# Minibinder design against a bacterial VCBS repeat-containing protein

The site on this bacterial VCBS repeat-containing protein posed a problem of mixed chemistry. Its strands presented many charged and polar side chains, with a few nonpolar ones among them. Covering such a surface displaces water, and any polar group buried along the way needs a new partner.

Target sequence: MQRFAAALSLCLFSTLLTANQQTSAPQVSAQHTHQSPAAKTGGFDQTLFYQSINFHVTSANVGSLNQLRIEPKGLKGDNKPIEKEIDGTVTGAEVADLNADGSPEVYVYATSAGSGSYGSLVAYAANKGKSLSEIHLPSLQDDAKAAKGYRGHDEFKIVENSLVRRFPVYRDKDTNAQPTGGTRQIKYKLKAGEAGWVLKPTRTDNF

Starting binder sequence: EEDHVPTPEELEEMIRELERFNADYRRQQQQQGGLTGQQRQQDRASMARNDAFIRTTRQALERALAEQQ

Co-folded model of the target and the binder:
């Protein structure tokens, strides 16, 4: 039974409503619906909520380099938006409290252009609900064993108190479409360091 | 960093996690605030990758169960 039902992730086109808003949609509903901003920014537009704090995550997702904007609201100190150039397009975002300190983090996932679809992460923690600090994800290339056979196609997800990264493992002769080396899964815990937050790998599964 | 070969129970849990991710993708499509066409396409690609992970994880589960004989 491998039927995909229409499997789509959702956000904020509107909160809204509402379908391809520029098609025959009735004008009357757009006036006071608090959904997307009147000028939806295009490719990716989602707002993520954690208690009294929210993060509006947007990117035009045009071409191979894009600006990512993360606008917090409800922080006690600095709510200035984060703006960052990213390689590729934003493909998802999640909010979590991975270290259970009562303040949220936002995790934004991006995928590079091209056939490898290499995953990357832009993430920020709300320090005691006051302001955002960048969370560092170490490069896989810093660990040759973890990077062996990695040719992209990552999926990131928050699971309980960990960030989980899964990707197919390629053997030397594999085509891009057919990895045959199994699956590697890496779990990360959020740790405080002297210079800021870091996602520390705690377990790697190969299967 | 610790390398590990997962147990059958752990592999079964990974399959359930992946199935939940795809169910969540489908559920979010039913919420207010619709997705752009591009977001819908990106989610379909993620679901397809998760389906491939489910397939390879089931194959690993079969191998692990056979080794218990």
């Amino acid at each position: 039974m491998q039927r995909f039902a229409a499997a789509l992730s959702l956000c904020l086109f509107s909160t809204l409503l509402t379908a391809n808003q520029q098609t025959s949609a009735p004008q009357v509903s757009a006036q006071h619906t608090h959904q997307s901003p009147a000028a939806k920014t295009g490719g990716f537009d989602q707002t993520l909520f954690y208690q009294s704090i929210n993060f509006h995550v947007t990117s035009a997702n045009v071409g191979s380099l894009n600006q990512l904007r993360i606008e917090p609201k409800g922080l006690k100190g600095d709510n200035k938006p984060i703006e960052k150039e990213i390689d590729g397009t934003v493909t998802g975002a999640e909010v979590a409290d991975l270290n259970a300190d009562g303040s949220p983090e936002v995790y934004v996932y991006a995928t590079s252009a091209g056939s490898g679809s290499y995953g990357s992460l832009v993430a920020y923690a709300a320090n005691k609900g006051k302001s955002l600090s960048e969370i560092h994800l170490p490069s896989l290339q810093d660990d040759a064993k973890a990077a062996k056979g990695y040719r992209g196609h990552d999926e990131f997800k928050i699971v309980e108190n960990s960030l989980v990264r899964r990707f197919p493992v390629y053997r030397d002769k594999d085509t891009n479409a057919q990895p045959t080396g199994g699956t590697r899964q890496i779990k990360y815990k959020l740790k405080a360091g002297e210079a800021g937050w870091v996602l520390k790998p705690t377990r790697t599964d190969n299967f | 960093e610790e390398d590990h070969v997962p147990t059958p129970e752990e592999l079964e849990e990974m399959i359930r996690e992946l199935e939940r991710f795809n169910a969540d993708y489908r559920r979010q499509q039913q919420q207010q605030g619709g997705l752009t066409g591009q977001q819908r396409q990106q989610d379909r690609a993620s679901m397809a990758r998760n389906d491939a992970f489910i397939r390879t994880t089931r194959q690993a589960l079969e191998r692990a169960l056979a080794e218990q004989q």

Nothing was tested at the bench, so all structures and effects on binding are a model's predictions.

The 69-residue binder began with a loop that formed backbone hydrogen bonds with target T204 and N206. Helix 1 lay across target F207, R166 and V159, and a connecting loop led into helix 2, which ran from target N61 past E155 and back to F207. A script chose the swaps, making each variant from the best design so far, initially the starting sequence.

## The helix faces around target R166 and F207

The M14->S/R63->E variant was predicted to associate with the target far less readily than the starting design. In helix 1, binder M14 had rested against target Q185, D205 and F207, while R63 in helix 2 only grazed that phenylalanine. The variant could not be placed reliably and was dropped. Losing methionine's nonpolar bulk was a plausible cause, but its effect could not be separated from the charge reversal.

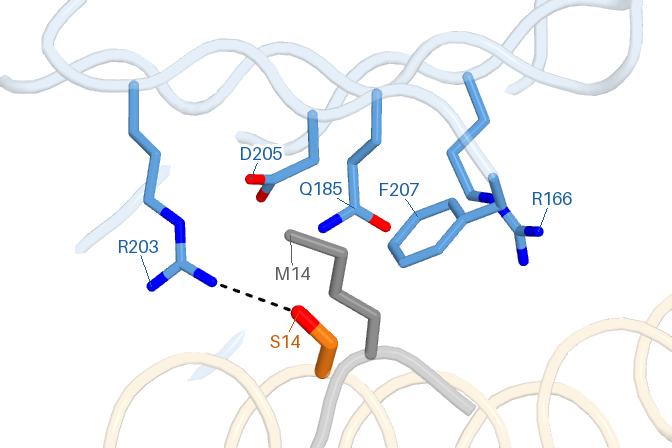
The M14->S swap near target Q185, D205 and F207, with the old side chain in gray, the new one in orange and target residues in blue. These views use one predicted model apiece and draw its polar contacts as dashes; the discussion ignores those that don't recur across predictions.

With F53->L, predicted binding came out far weaker. The binder's F53 ring, on helix 2, had nestled among target E155, R166, F167, P168 and T183, and with leucine no dependable bound arrangement emerged. Leucine is also nonpolar, so the site probably needed the ring's size and flat shape. The binder kept F53.

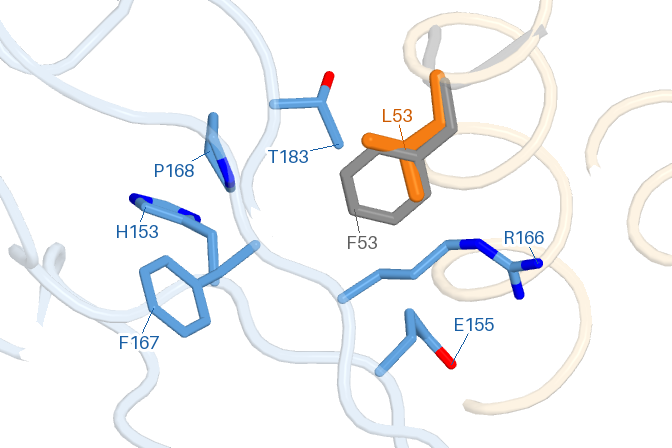
F53->L, with the variant overlaid on the earlier pose, among target E155, R166, F167, P168 and T183.

What F21->Y did, in the model, was reduce binding sharply. Binder F21 in helix 1 had contacted target K157 and V159, whereas tyrosine kept only the lysine contact. The binder shifted, bringing its E13 near the like-charged target E160 and ending the packing of its Q38 against target N61. The added hydroxyl may have been hard to accommodate, and the swap was discarded.

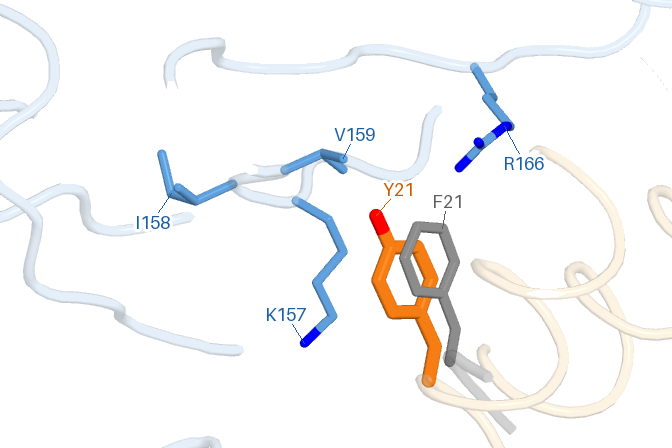
F21->Y beside target K157, I158, V159 and R166.

For L18->Q, the predicted outcome was a large loss of affinity. Binder L18, in helix 1, had leaned on target R166, but glutamine met target V159 in a different binding arrangement. Arginine offers a hydrocarbon stem as well as a charge, which may have suited leucine better than a polar amide. Leucine stayed.

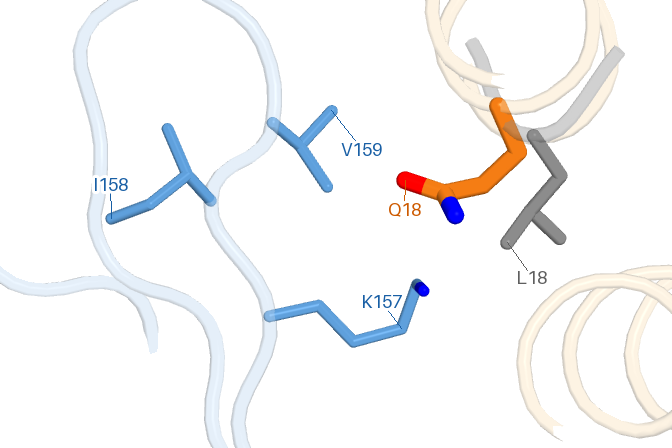
L18->Q near target K157, I158 and V159, with the old binder overlaid on the new pose.

## The N-terminal loop and the polar surroundings of the helices

The E1->Q/D3->I variant was predicted to bind more strongly than the starting design. In the binder's N-terminal loop, E1 had lacked a steady partner, whereas Q1 hydrogen-bonded to the backbone of target P201. Binder I3 gave up aspartate's salt bridge to target K145 but still lay against that lysine, and also reached target T204 and N206.

As the pose shifted, binder T56 traded its hydrogen bond to target T183 for contact with target G182, and binder Q42 lost its bond to target T89. Broader packing and the new hydrogen bond may have outweighed these losses, though neither swap was tried alone. Both were carried forward in the new best design so far.

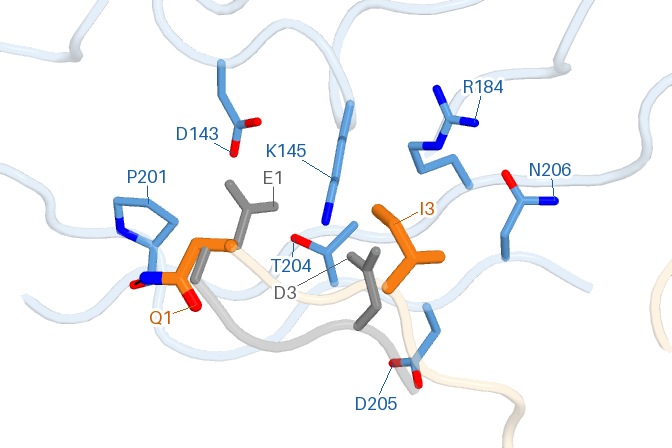
E1->Q/D3->I beside target K145, P201, T204 and N206.

Computed binding after V5->D/N50->K was weaker. Binder loop position 5 only brushed target N206 before and after, while K50 in helix 2 turned a glancing contact with target E155 into a salt bridge. However, the binder moved, its F21 leaving target V159 and its T36 leaving target G42 and G43, although its Q39 picked up target G42. The new contacts apparently did not repay the disruption, and neither swap was kept.

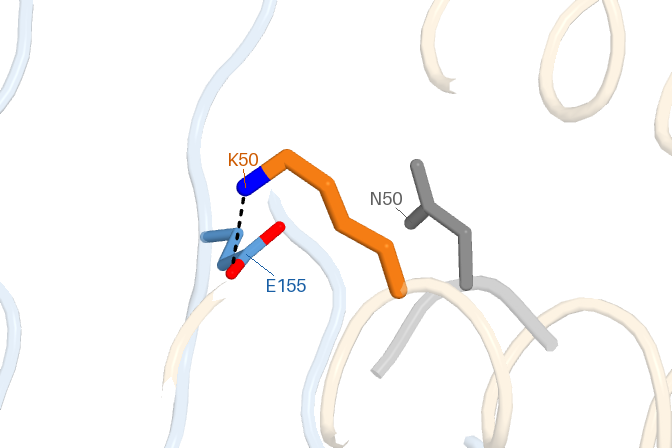
N50->K next to target E155.

The L18->D/R40->E variant was expected to associate less readily than the best design so far. Binder D18 formed a salt bridge with target K157 in a different pose, replacing leucine's contact with target R166. Position 40 in helix 2 had no steady partner with either charge. The loss of nonpolar packing may again have mattered, although the second swap could also have contributed. Both were dropped.

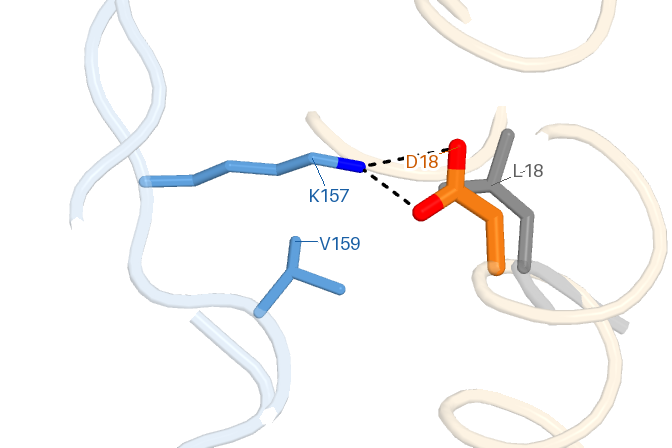
L18->D near target K157 and V159, with the old binder superimposed on the new pose.

## The connecting loop and the flanking helices

With L35->K, modelled binding came out about equal to that of the best design so far. In the connecting loop, binder L35 had only skimmed target A39, K40 and Q46, and lysine skimmed just the last of these. Binder T56 also lost contact with target G182. So peripheral a position probably had little to gain or lose, and the swap was not adopted.

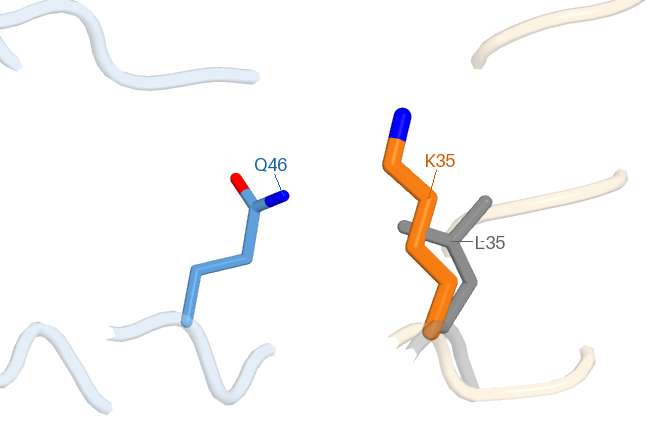
L35->K near target Q46.

What F21->L/Q42->E did was reduce predicted binding. Binder L21 only grazed target K157 and I158. In helix 2, binder Q42 had hydrogen-bonded to the backbone of target V90 and rested on target T91, but glutamate, which cannot ordinarily donate a hydrogen bond, kept neither contact. In the shifted pose, binder R20 paired with target E160, while binder E17 and L18 lost their hold on target R166. Either swap could have caused the movement, and neither was retained.

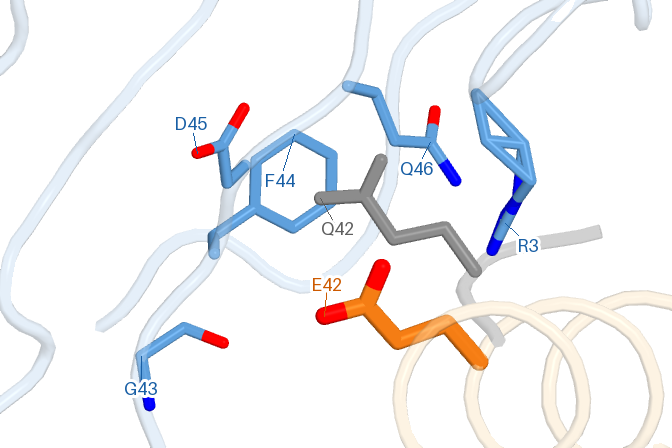
Q42->E near target F44, D45 and Q46, with the old binder overlaid on the new pose.

For T56->S, the prediction was essentially no change in affinity. On helix 2, threonine's contact with target G182 gave way to a hydrogen bond from serine to target T183. Both residues carry a hydroxyl, and the extra methyl group seemed dispensable. The best design so far kept threonine.

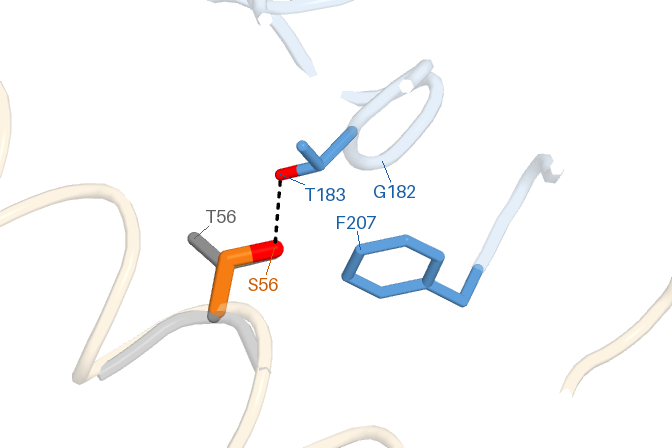
T56->S beside target G182, T183 and F207.

## Along the target's C-terminal strand

The E10->L/F53->L variant was computed to bind far less strongly than the best design so far. It removed both the salt bridge from binder E10, in helix 1, to target R203 and the ring that had sat against target F167 and P168. No reliable pose was found, and the pair was discarded. F53->L had been very damaging alone, so this said little about the salt bridge.

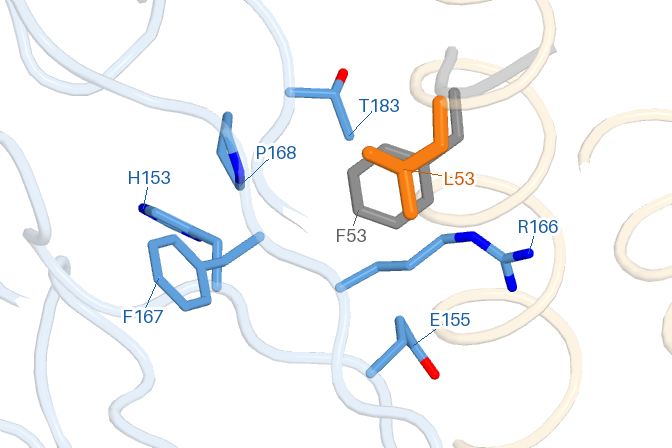
F53->L, with the variant superimposed on the earlier pose, near target E155, R166, F167 and P168.

Predicted binding after L11->F/L18->K was far weaker. These helix 1 leucines had contacted target F207 and R166, respectively, and the variant had no trustworthy placement. Lysine would have put a positive charge beside the arginine, and phenylalanine might have crowded the target's ring, but neither explanation was isolated. Both leucines stayed.

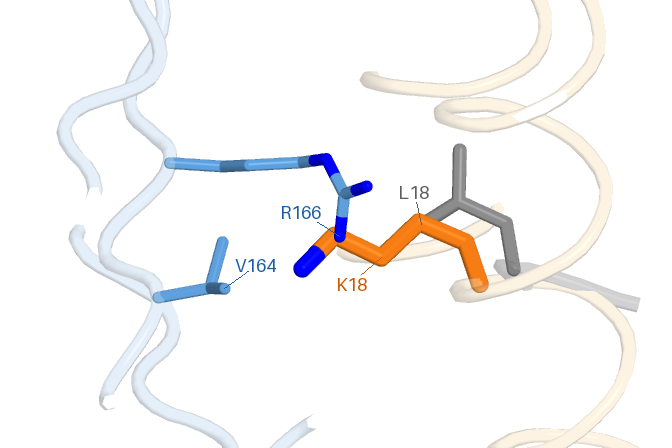
L18->K near target V164 and R166, with the variant overlaid on the earlier pose.

The P6->Y/R40->M variant was predicted to associate far less readily. Binder P6 had sat against target D205 and F207 just ahead of helix 1, while binder R40 had no lasting contact. The model could not settle on a complex. Proline's compact, rigid ring may have held the loop against the target strand, though the swaps were only tried together. Neither was kept.

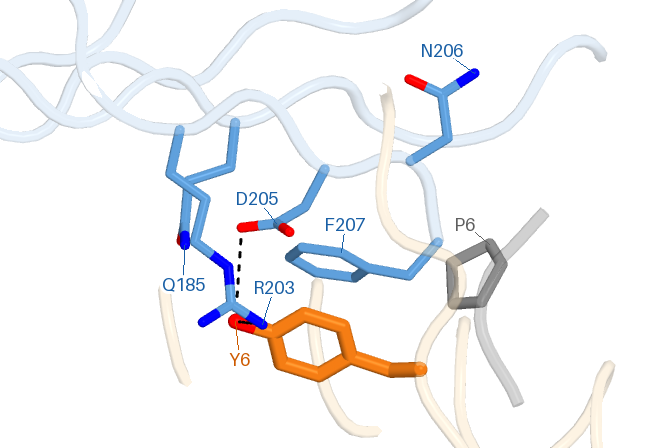
P6->Y beside target D205, N206 and F207.

With Q1->D/T56->S, computed binding came out weaker. Binder D1 lost glutamine's hydrogen bond to the backbone of target P201 and only brushed target D143 and K145. In the shifted pose, binder S56 bonded to target R166 instead of resting on target G182. Because T56->S alone had been neutral, suspicion fell on aspartate, whose side chain is shorter, charged and lacks glutamine's donor group. The pair was dropped.

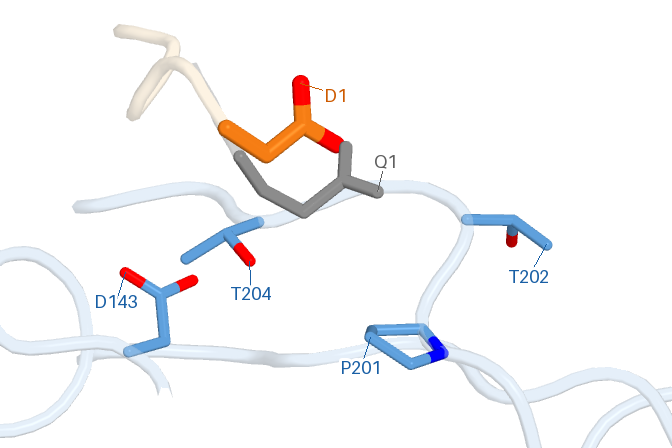
Q1->D near target D143, P201, T202 and T204.

What I3->F/E10->A did was lower the expected affinity. Binder F3 kept isoleucine's partners and added target A146 and R184, but binder A10 lost the salt bridge to target R203 and made no steady contact. The missing charge pair may have outweighed the wider packing, or the ring may have fitted less well than its contacts suggested. Neither swap went forward.

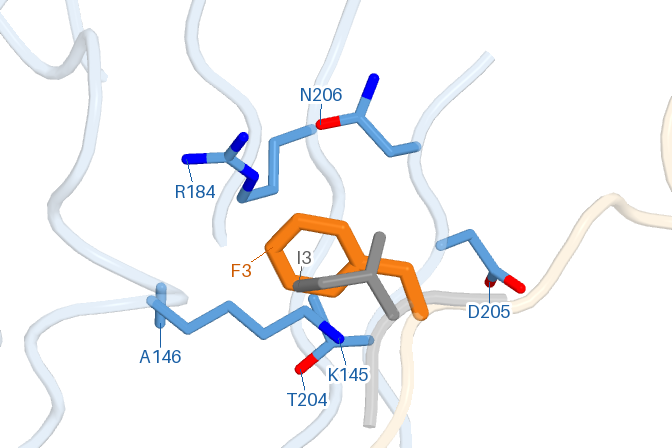
I3->F among target K145, A146, R184, T204 and N206.

For T57->A, the predicted outcome was a gain of affinity. This helix 2 position lay against target F207 both before and after. Elsewhere, binder I3 reached target D205, and binder Q42 and T56 regained hydrogen bonds to target T89 and T183, while binder T36 and Q39 lost contacts around target F44. Alanine favors helices and puts no hydroxyl against the target's ring, which may have let helix 2 sit more comfortably. This variant became the best design so far.

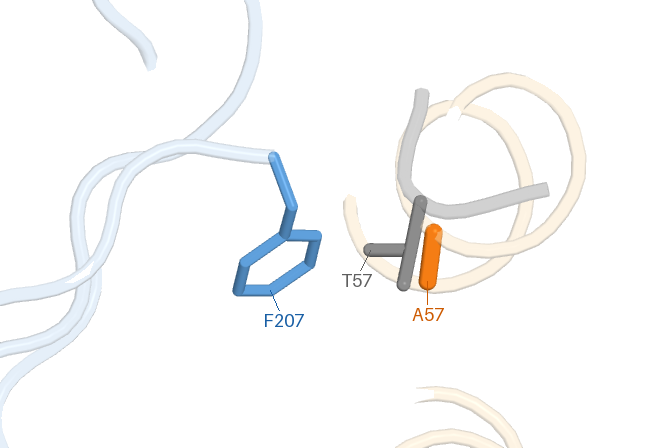
T57->A against target F207.

## Helix contacts at target R166, K157 and T183

The L18->V variant was modelled as binding far less strongly than that updated design. Valine scarcely reached target R166, where leucine had packed. The binder shifted, and its E17 lost the salt bridge to that arginine and approached the like-charged target E160. Nonpolar character alone was apparently insufficient without leucine's reach and shape, so leucine stayed.

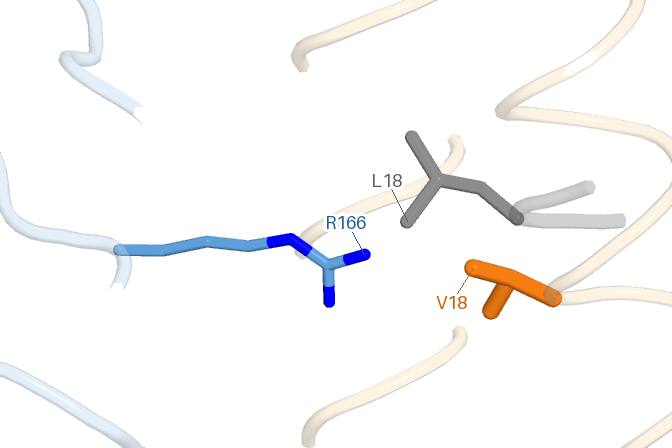
L18->V beside target R166.

Predicted binding after F21->I/T56->S was about the same. Binder I21 retained contact with target K157 but not V159. Binder S56 kept hydrogen bonds to target T183 and the backbone of target F207, and rested on the latter residue in place of target G182. An aromatic ring at binder position 21 therefore seemed unnecessary here, and losing the valine contact could not by itself explain the earlier tyrosine result. The swaps were not adopted.

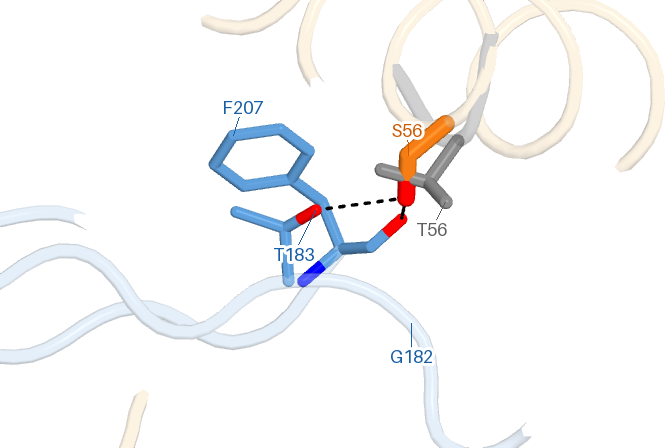
T56->S among target G182, T183 and F207.

## The whole interface

The best design overall carried E1->Q/D3->I/T57->A. It was predicted to bind far better than the start, with a confidently modelled interface.

Final binder sequence: QEIHVPTPEELEEMIRELERFNADYRRQQQQQGGLTGQQRQQDRASMARNDAFIRTARQALERALAEQQ

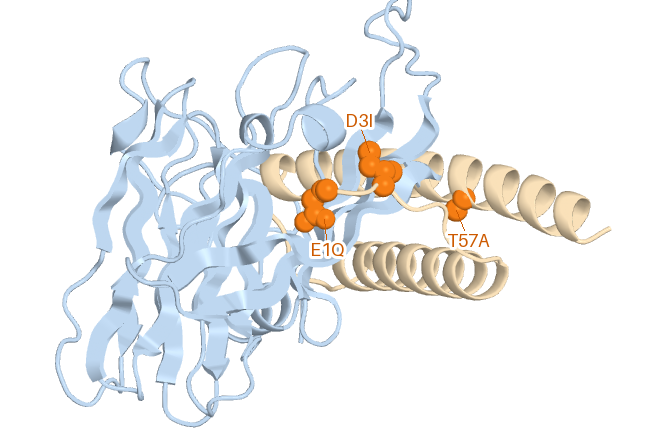
The final complex, with the target in pale blue, the binder in pale orange and the side chains changed by E1->Q/D3->I/T57->A as orange spheres.

The predictions favored closely fitted nonpolar side chains around target R166, most clearly phenylalanine at binder position 53 and leucine at 18. Against target F207, they preferred alanine to threonine at binder position 57. Keeping binder P6, L11 and M14 there also looked prudent, as did keeping binder E10 opposite target R203, although that evidence came from paired swaps. In the binder's N-terminal loop, glutamine at 1 together with isoleucine at 3 was favored over the acidic originals.

The binder tolerated lysine at 35, serine at 56 and, alongside that serine, isoleucine at 21. The predictions argued against leucine at 53, tyrosine at 21, and shorter, polar or charged residues at 18. They also gave no support to gaining a salt bridge at the expense of existing packing.